Designing a minibinder for an anti-sigma factor antagonist

The target is an anti-sigma factor antagonist from Spirochaetota.

Target sequence: MNYQIELIRTGGVISKDAPYQPFVYKLLLGGNFVMEISEDFTHLLTTFIKGGVRKLILDLAELKYIDSTGIGILINLTKLMRAQGGDMVMYNVTPKITEVFSLVKLHDFIQIFKSEKQAFEYLSTLTK

Starting binder: MSNSEKIEKVLKPIVKEIVELFKKAHEEGVDLDGDDFRFKQDFEYVEDGDSLELDLDIKVEIEDGHATFNVEEKNSGEKFILERDLN

In silico complex, binder last:
Amino acid sequence: MNYQIELIRTGGVISKDAPYQPFVYKLLLGGNFVMEISEDFTHLLTTFIKGGVRKLILDLAELKYIDSTGIGILINLTKLMRAQGGDMVMYNVTPKITEVFSLVKLHDFIQIFKSEKQAFEYLSTLTK
Amino acid sequence: MSNSEKIEKVLKPIVKEIVELFKKAHEEGVDLDGDDFRFKQDFEYVEDGDSLELDLDIKVEIEDGHATFNVEEKNSGEKFILERDLN
């Protein structure tokens, strides 16, 4: 198992007198996302959401496997993000992982984009 | 003020924001040791009518509750090292 955390924040203006900028974070998720590693991942992300992370992109290019526990965690984190006025979205979903997501119609709940740029553009439209 | 000084001035609140995220995780008992975190941030910094376009690549290494921030500003190539305690 491995996940790599790469938080990317792009766009906006930072100034002494301007309101806080909308920030978008990217998390690279790779390897096997299963029950064994999900506790630490959930704890970290839940803590980041409590700390103000509102806009998150999951990059799934290196994700090899995900089970029902991992899918449930993604759903719950997405609900938490939305409850705070943000969102969590995905891109780089491989054909194998797409098949798994289709069994539970995850794409009806979590938005999947074709590119990082499209994901950033969507999240930049959110006010929070 | 030099570009380096302007960049460093902007970095302090950004690093503070990141430290607050990691402090919260550290206090909650999340094991951060041995993980590398990377933050990429591009934005326009504006102060008193001046503007500067910044493209920051921030790598954070955490060990024993100590965070080391290795920062490169990609437009100028300037590099900075900042250290913070998470305790």

Every structure and binding change here comes from a predictive model and its score, not from laboratory measurement.

1. What happens if the binder's first strand takes three mutations: aspartate 36 to asparagine, arginine 38 to lysine and lysine 40 to asparagine? Prediction: the modelled interaction is about the same, so the starting binder remains the working design. Asn36 gains a backbone hydrogen bond with target Ile5, while position 40 loses its salt bridge to target Glu6 and its backbone bond with Arg9. Gains and losses may cancel.

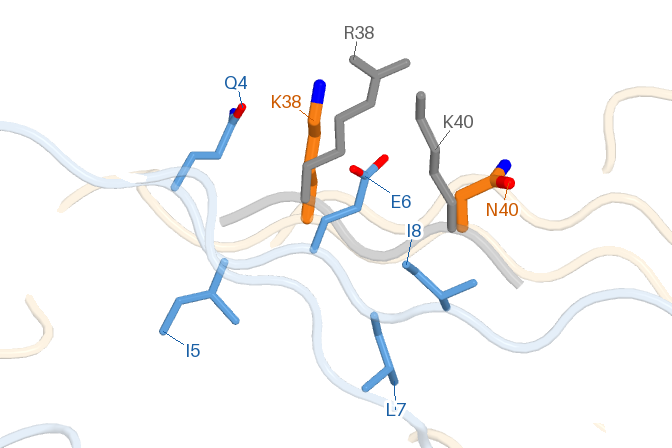
Lysine 40 to asparagine and arginine 38 to lysine, with old side chains gray, new ones orange and target Gln4 through Ile8 blue. Dashes in these pictures mark polar contacts in a single prediction; the text goes by what most predictions agree on, which may be fewer bonds.

2. What about glutamate 17 to tryptophan in the binder's first helix, with aspartate 36 to serine? Prediction: this candidate is a poorer predicted binder. Glu17 offers a salt bridge to target Arg9 that tryptophan cannot make, but the model cannot place the candidate reliably, so the cause is uncertain.

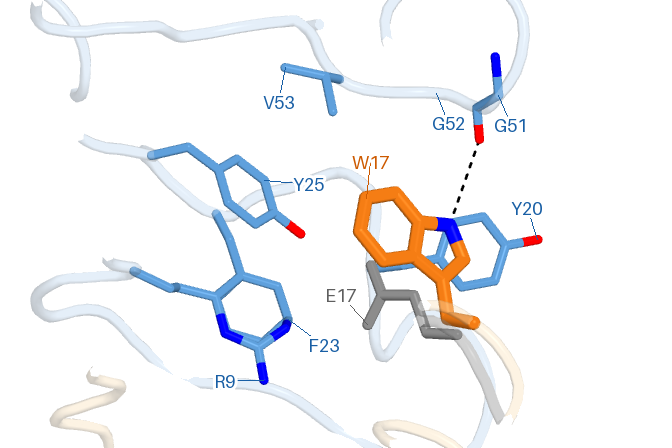
Glutamate 17 to tryptophan, with target Arg9, Tyr20, Phe23 and Tyr25.

3. How does that helix respond to glutamate 17 to phenylalanine plus leucine 21 to alanine? Prediction: computed affinity falls. In the working design, Leu21 rests against target Phe48, Gly51 and Val53. Alanine is probably too short to cover this nonpolar patch, though again there is no dependable structure to check.

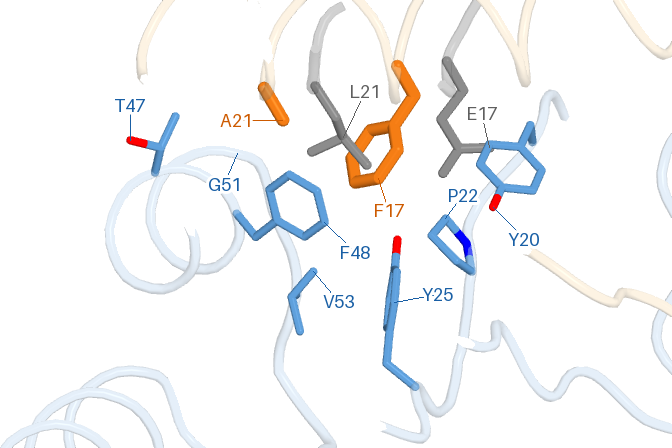
Glutamate 17 to phenylalanine and leucine 21 to alanine, with target Tyr25, Phe48 and Val53.

4. What follows from aspartate 35 to glutamine and phenylalanine 43 to tyrosine, both in the first strand? Prediction: computed affinity holds about level, and neither is kept. Gln35 sits closer against target Tyr3, and Tyr43 still meets target Ile14. However, binder Asp42 and Tyr45 lose contacts, perhaps offsetting any gain.

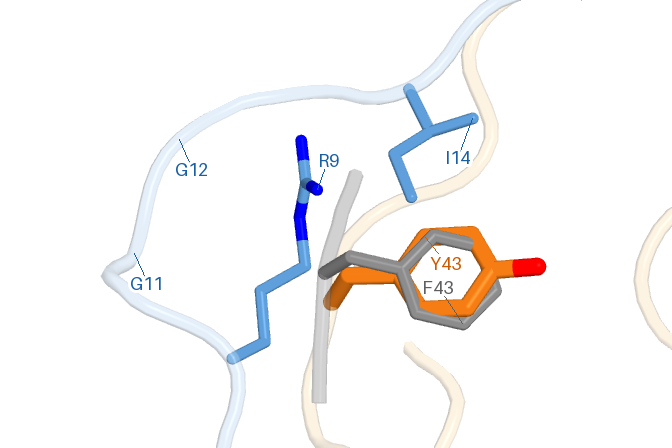
Phenylalanine 43 to tyrosine, with target Arg9, Gly12 and Ile14.

5. Suppose we pair isoleucine 14 to tyrosine, in the first helix, with aspartate 35 to leucine? Prediction: the modelled interaction gets stronger, and this becomes the working design. Where Ile14 only grazes target Arg9, the larger Tyr14 lies against Arg9, Tyr20 and Phe23. Leu35 replaces a charge with a nonpolar side chain touching target Tyr3 and Ile5. Either mutation could help by burying more surface.

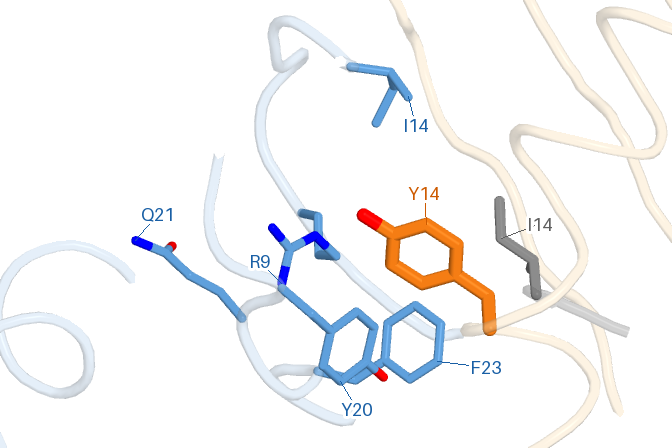
Isoleucine 14 to tyrosine, with target Arg9, Tyr20 and Phe23.

6. What of glutamate 28 to arginine in the helix, with phenylalanine 37 to leucine and lysine 40 to arginine in the strand? Prediction: the candidate is inferior by the score. Arg28 keeps the contact with target Thr47 and hydrogen-bonds to it and His43, but brings positive charge near target Lys50. Repulsion is a plausible cost. Leu37 still touches target Ile5 and Leu7, while Arg40 finds no lasting partner.

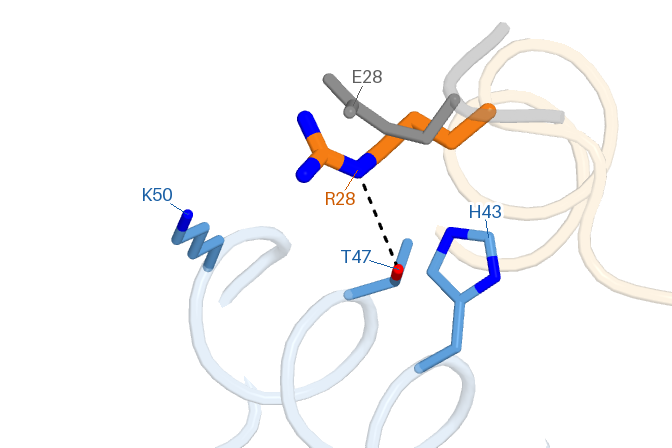
Glutamate 28 to arginine, with target His43, Thr47 and Lys50.

7. How do the strand mutations leucine 35 to tryptophan and lysine 40 to glutamate fare? Prediction: they are expected to destabilize the complex. Trp35 trades target Ile5 for Phe41 and Leu44, and binder Phe37 loses target Leu7. The bulky ring may displace the strand, and Glu40 may be repelled by target Glu6.

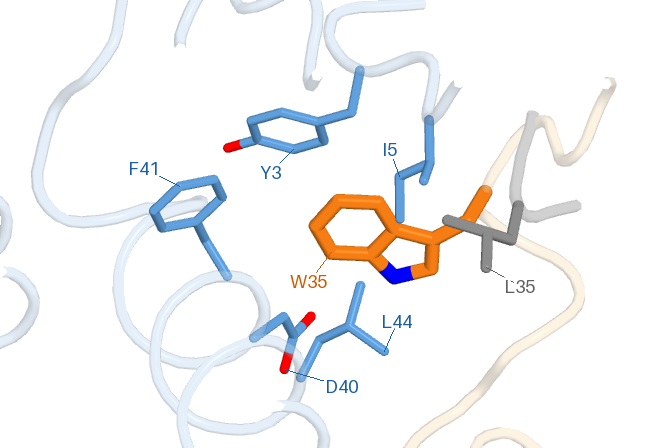
Leucine 35 to tryptophan, with target Tyr3, Ile5, Phe41 and Leu44.

8. What if leucine 21 to alanine comes with glutamine 41 to arginine in the strand? Prediction: computed affinity falls sharply. No trustworthy arrangement emerges, so we can only infer why. Alanine would give up leucine's packing around target Phe48, and Arg41 would set a positive charge beside target Arg9, which Gln41 touches.

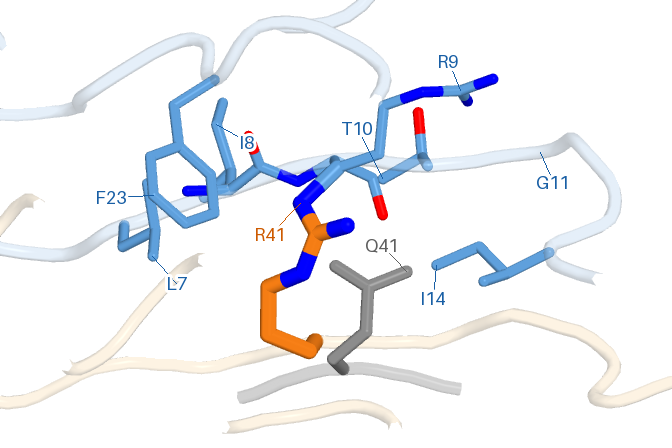
Glutamine 41 to arginine, with target Arg9, Thr10 and Phe23.

9. What do tyrosine 45 to phenylalanine, at the strand's end, and glutamate 47 to glutamine, in the following loop, do? Prediction: the candidate is comparable by the score, and the working design stands. Tyr45 only brushes target Ile14, and Glu47 and both replacements lack steady contacts, so little seems to be at stake.

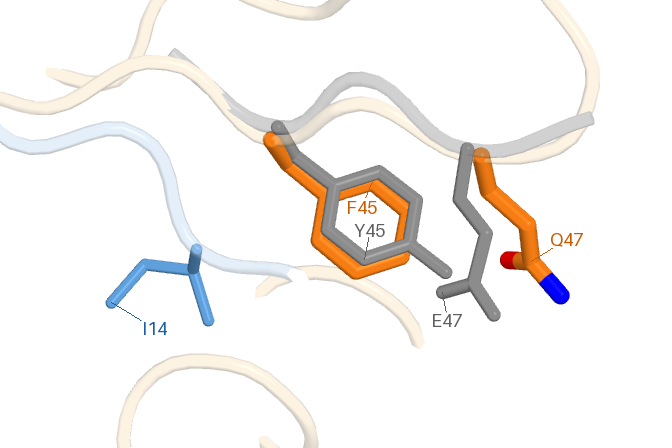
Tyrosine 45 to phenylalanine and glutamate 47 to glutamine, with target Ile14.

10. And glutamate 17 to proline, with leucine 32 to histidine in the loop after the helix? Prediction: the modelled interaction gets weaker. Pro17 still touches target Phe23 but lacks glutamate's hydrogen bonds to Tyr20 and Tyr25, and it may distort the helix. His32 loses leucine's faint contact with target Leu44.

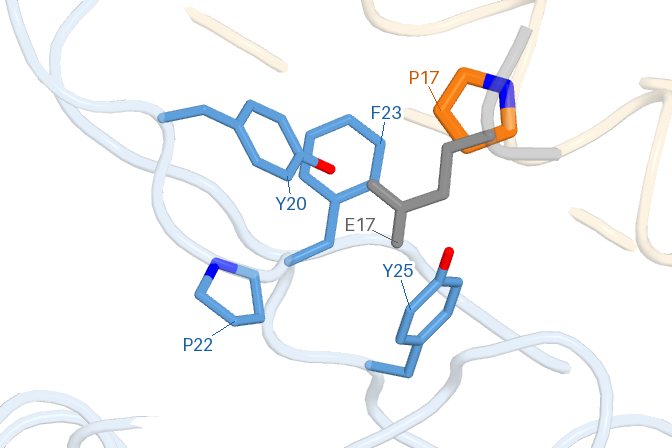
Glutamate 17 to proline, with target Tyr20, Phe23 and Tyr25.

11. Where do proline 13 to glutamate in the helix, and phenylalanine 39 to isoleucine and glutamine 41 to aspartate in the strand, take us? Prediction: computed affinity rises greatly, and all three enter the working design. Asp41 adds a salt bridge to target Arg9, Ile39 preserves contact with target Leu7 and Phe23, and Glu13 gives up proline's contact with target Tyr20. Binder Lys40 regains its salt bridge to target Glu6 and backbone bonds with Leu7 and Arg9. Matched charges and closer strand pairing probably contribute, though no mutation is tested alone.

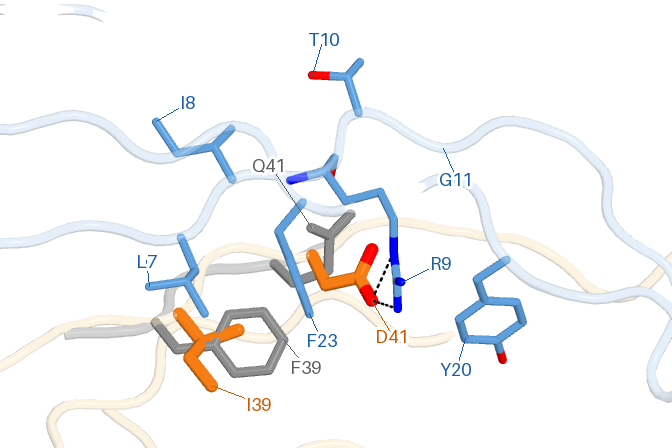
Glutamine 41 to aspartate and phenylalanine 39 to isoleucine, with target Leu7, Arg9 and Phe23.

12. What comes of two charge reversals, glutamate 17 to arginine in the helix and glutamate 44 to lysine in the strand? Prediction: the result is a poorer predicted binder. Lys44 keeps the backbone bonds with target Gly12 and Ile14, and Arg17 leans on target Tyr20. Binder Leu35 and Ile39 lose some packing, and the added positive charge may suit the region around target Arg9 poorly.

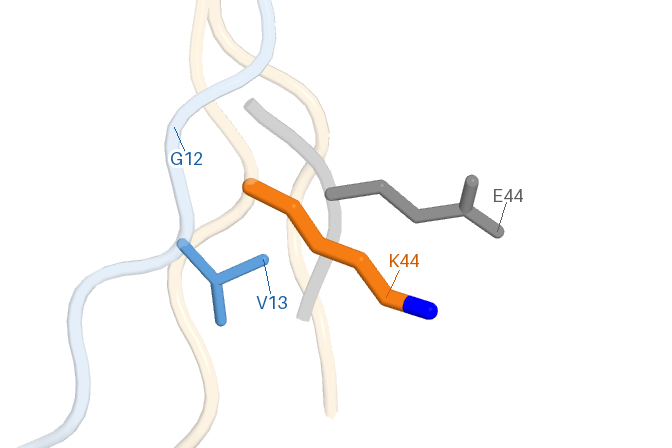
Glutamate 44 to lysine, with target Gly12 and Val13.

13. How does the helix take isoleucine 18 to tryptophan and leucine 21 to isoleucine? Prediction: the modelled interaction gets much weaker. Trp18 reaches target Phe23 as well as Leu7, but Ile21 loses leucine's hold on target Tyr25, Phe48, Gly51 and Val53. Isoleucine's branching near the backbone may fit badly, or tryptophan may push the helix away.

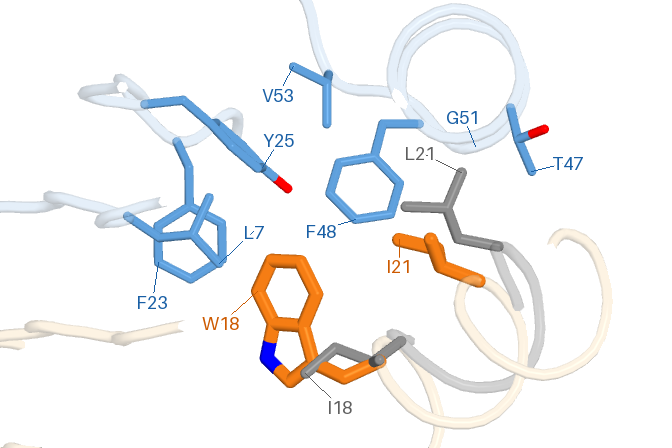
Leucine 21 to isoleucine and isoleucine 18 to tryptophan, with target Leu7, Phe23 and Phe48.

14. What about phenylalanine 22 to leucine in the helix, with leucine 54 to isoleucine in the second strand? Prediction: this candidate is superior by the score and becomes the working design. Leu22 touches target Phe48 as phenylalanine does, and position 54 has no steady target contact either way. Binder Glu17 recovers hydrogen bonds to target Tyr20 and Tyr25, suggesting that the helix resettles. The mutated residues' own contacts do not explain the gain.

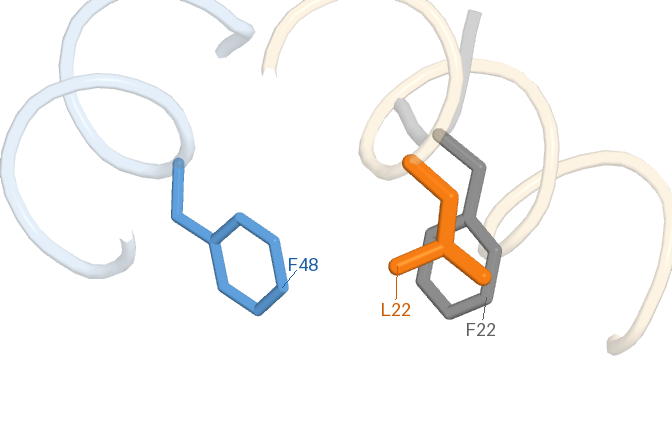
Phenylalanine 22 to leucine, with target Phe48.

15. Suppose glutamate 28 to serine accompanies aspartate 41 to glutamate? Prediction: the pair is expected to destabilize the complex greatly. Glu41 retains the salt bridge to target Arg9, and Ser28 hydrogen-bonds to target His43 and Thr47 but loses glutamate's packing against them. Binder Glu17 also loses its bonds to the target tyrosines. Side-chain length may matter at either mutated site.

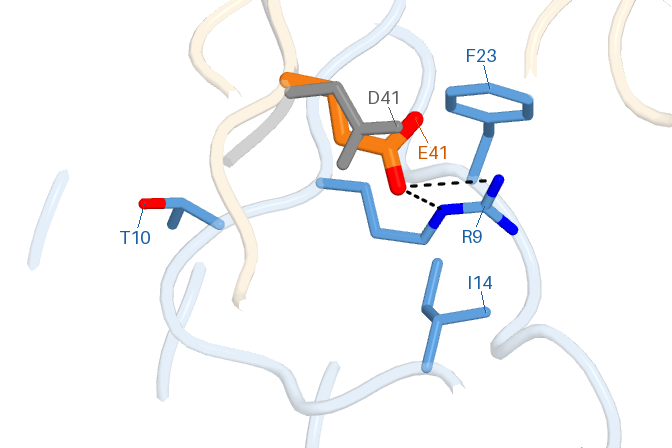
Aspartate 41 to glutamate, with target Arg9 and Phe23.

16. What results from leucine 21 to glutamine with glutamate 47 to glutamine? Prediction: computed affinity falls. Gln21 hydrogen-bonds to target Tyr25 but abandons the nonpolar patch around Phe48. That is the likelier cause, since binder Glu47 only skims target Lys16, and Gln47 also appears in the neutral ninth candidate.

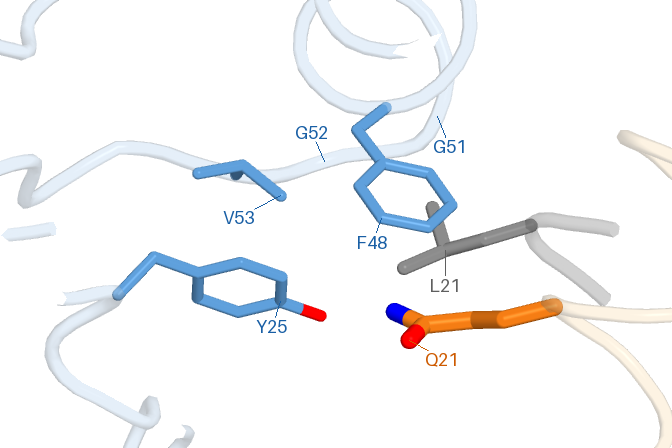
Leucine 21 to glutamine, with target Tyr25, Phe48 and Val53.

17. How do aspartate 42 to threonine in the first strand and valine 46 to phenylalanine just beyond it fare? Prediction: the modelled interaction gets weaker. Thr42 keeps the backbone bond with target Arg9 but loses aspartate's bonds to Thr10, Gly11 and Gly12. Phe46 loses valine's contacts with target Val13, Ile14 and Ser15. This end of the strand appears to peel away.

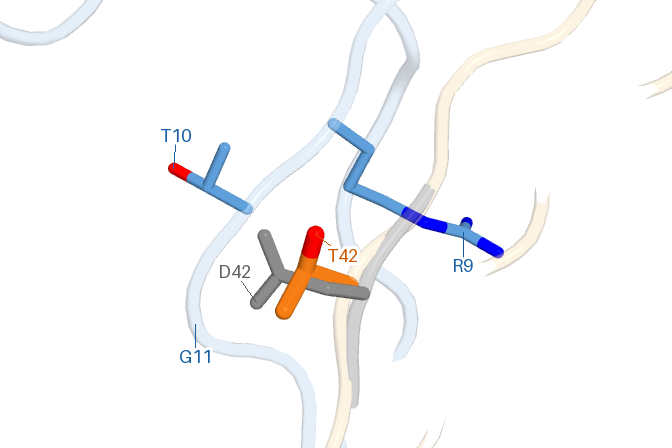
Aspartate 42 to threonine, with target Arg9, Thr10 and Gly11.

The best design overall is candidate 14, a far better predicted binder than the start. It carries Glu13, Tyr14, Leu22, Leu35, Ile39, Asp41 and Ile54.

Final binder: MSNSEKIEKVLKEYVKEIVELLKKAHEEGVDLDGLDFRIKDDFEYVEDGDSLEIDLDIKVEIEDGHATFNVEEKNSGEKFILERDLN

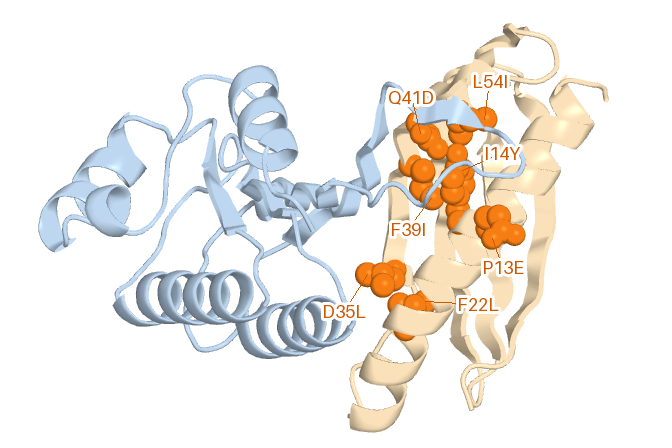
The final complex, with the target pale blue, the binder pale orange and side chains that differ from the start as orange spheres.

So what does this target want? The predictions favor a binder strand whose residues 38, 40, 42 and 44, followed by Val46, pair with the target's backbone from Ile5 to Ile14. Along it, they favor nonpolar side chains at 35, 37 and 39, aspartate at 41 facing target Arg9, and Asp42 bonding to target Thr10. On the binder's helix, they favor an aromatic residue at 14, glutamate at 17 for the target tyrosines, leucines at 21 and 22 against target Phe48, and glutamate at 28 beside target His43 and Thr47.

Because the mutations come in groups, these preferences are inferences. With that caution, the predictions argue against replacing binder Glu17 or Leu21, putting bulky rings at binder positions 18, 35 or 46, and bringing positive charge near target Arg9 or Lys50.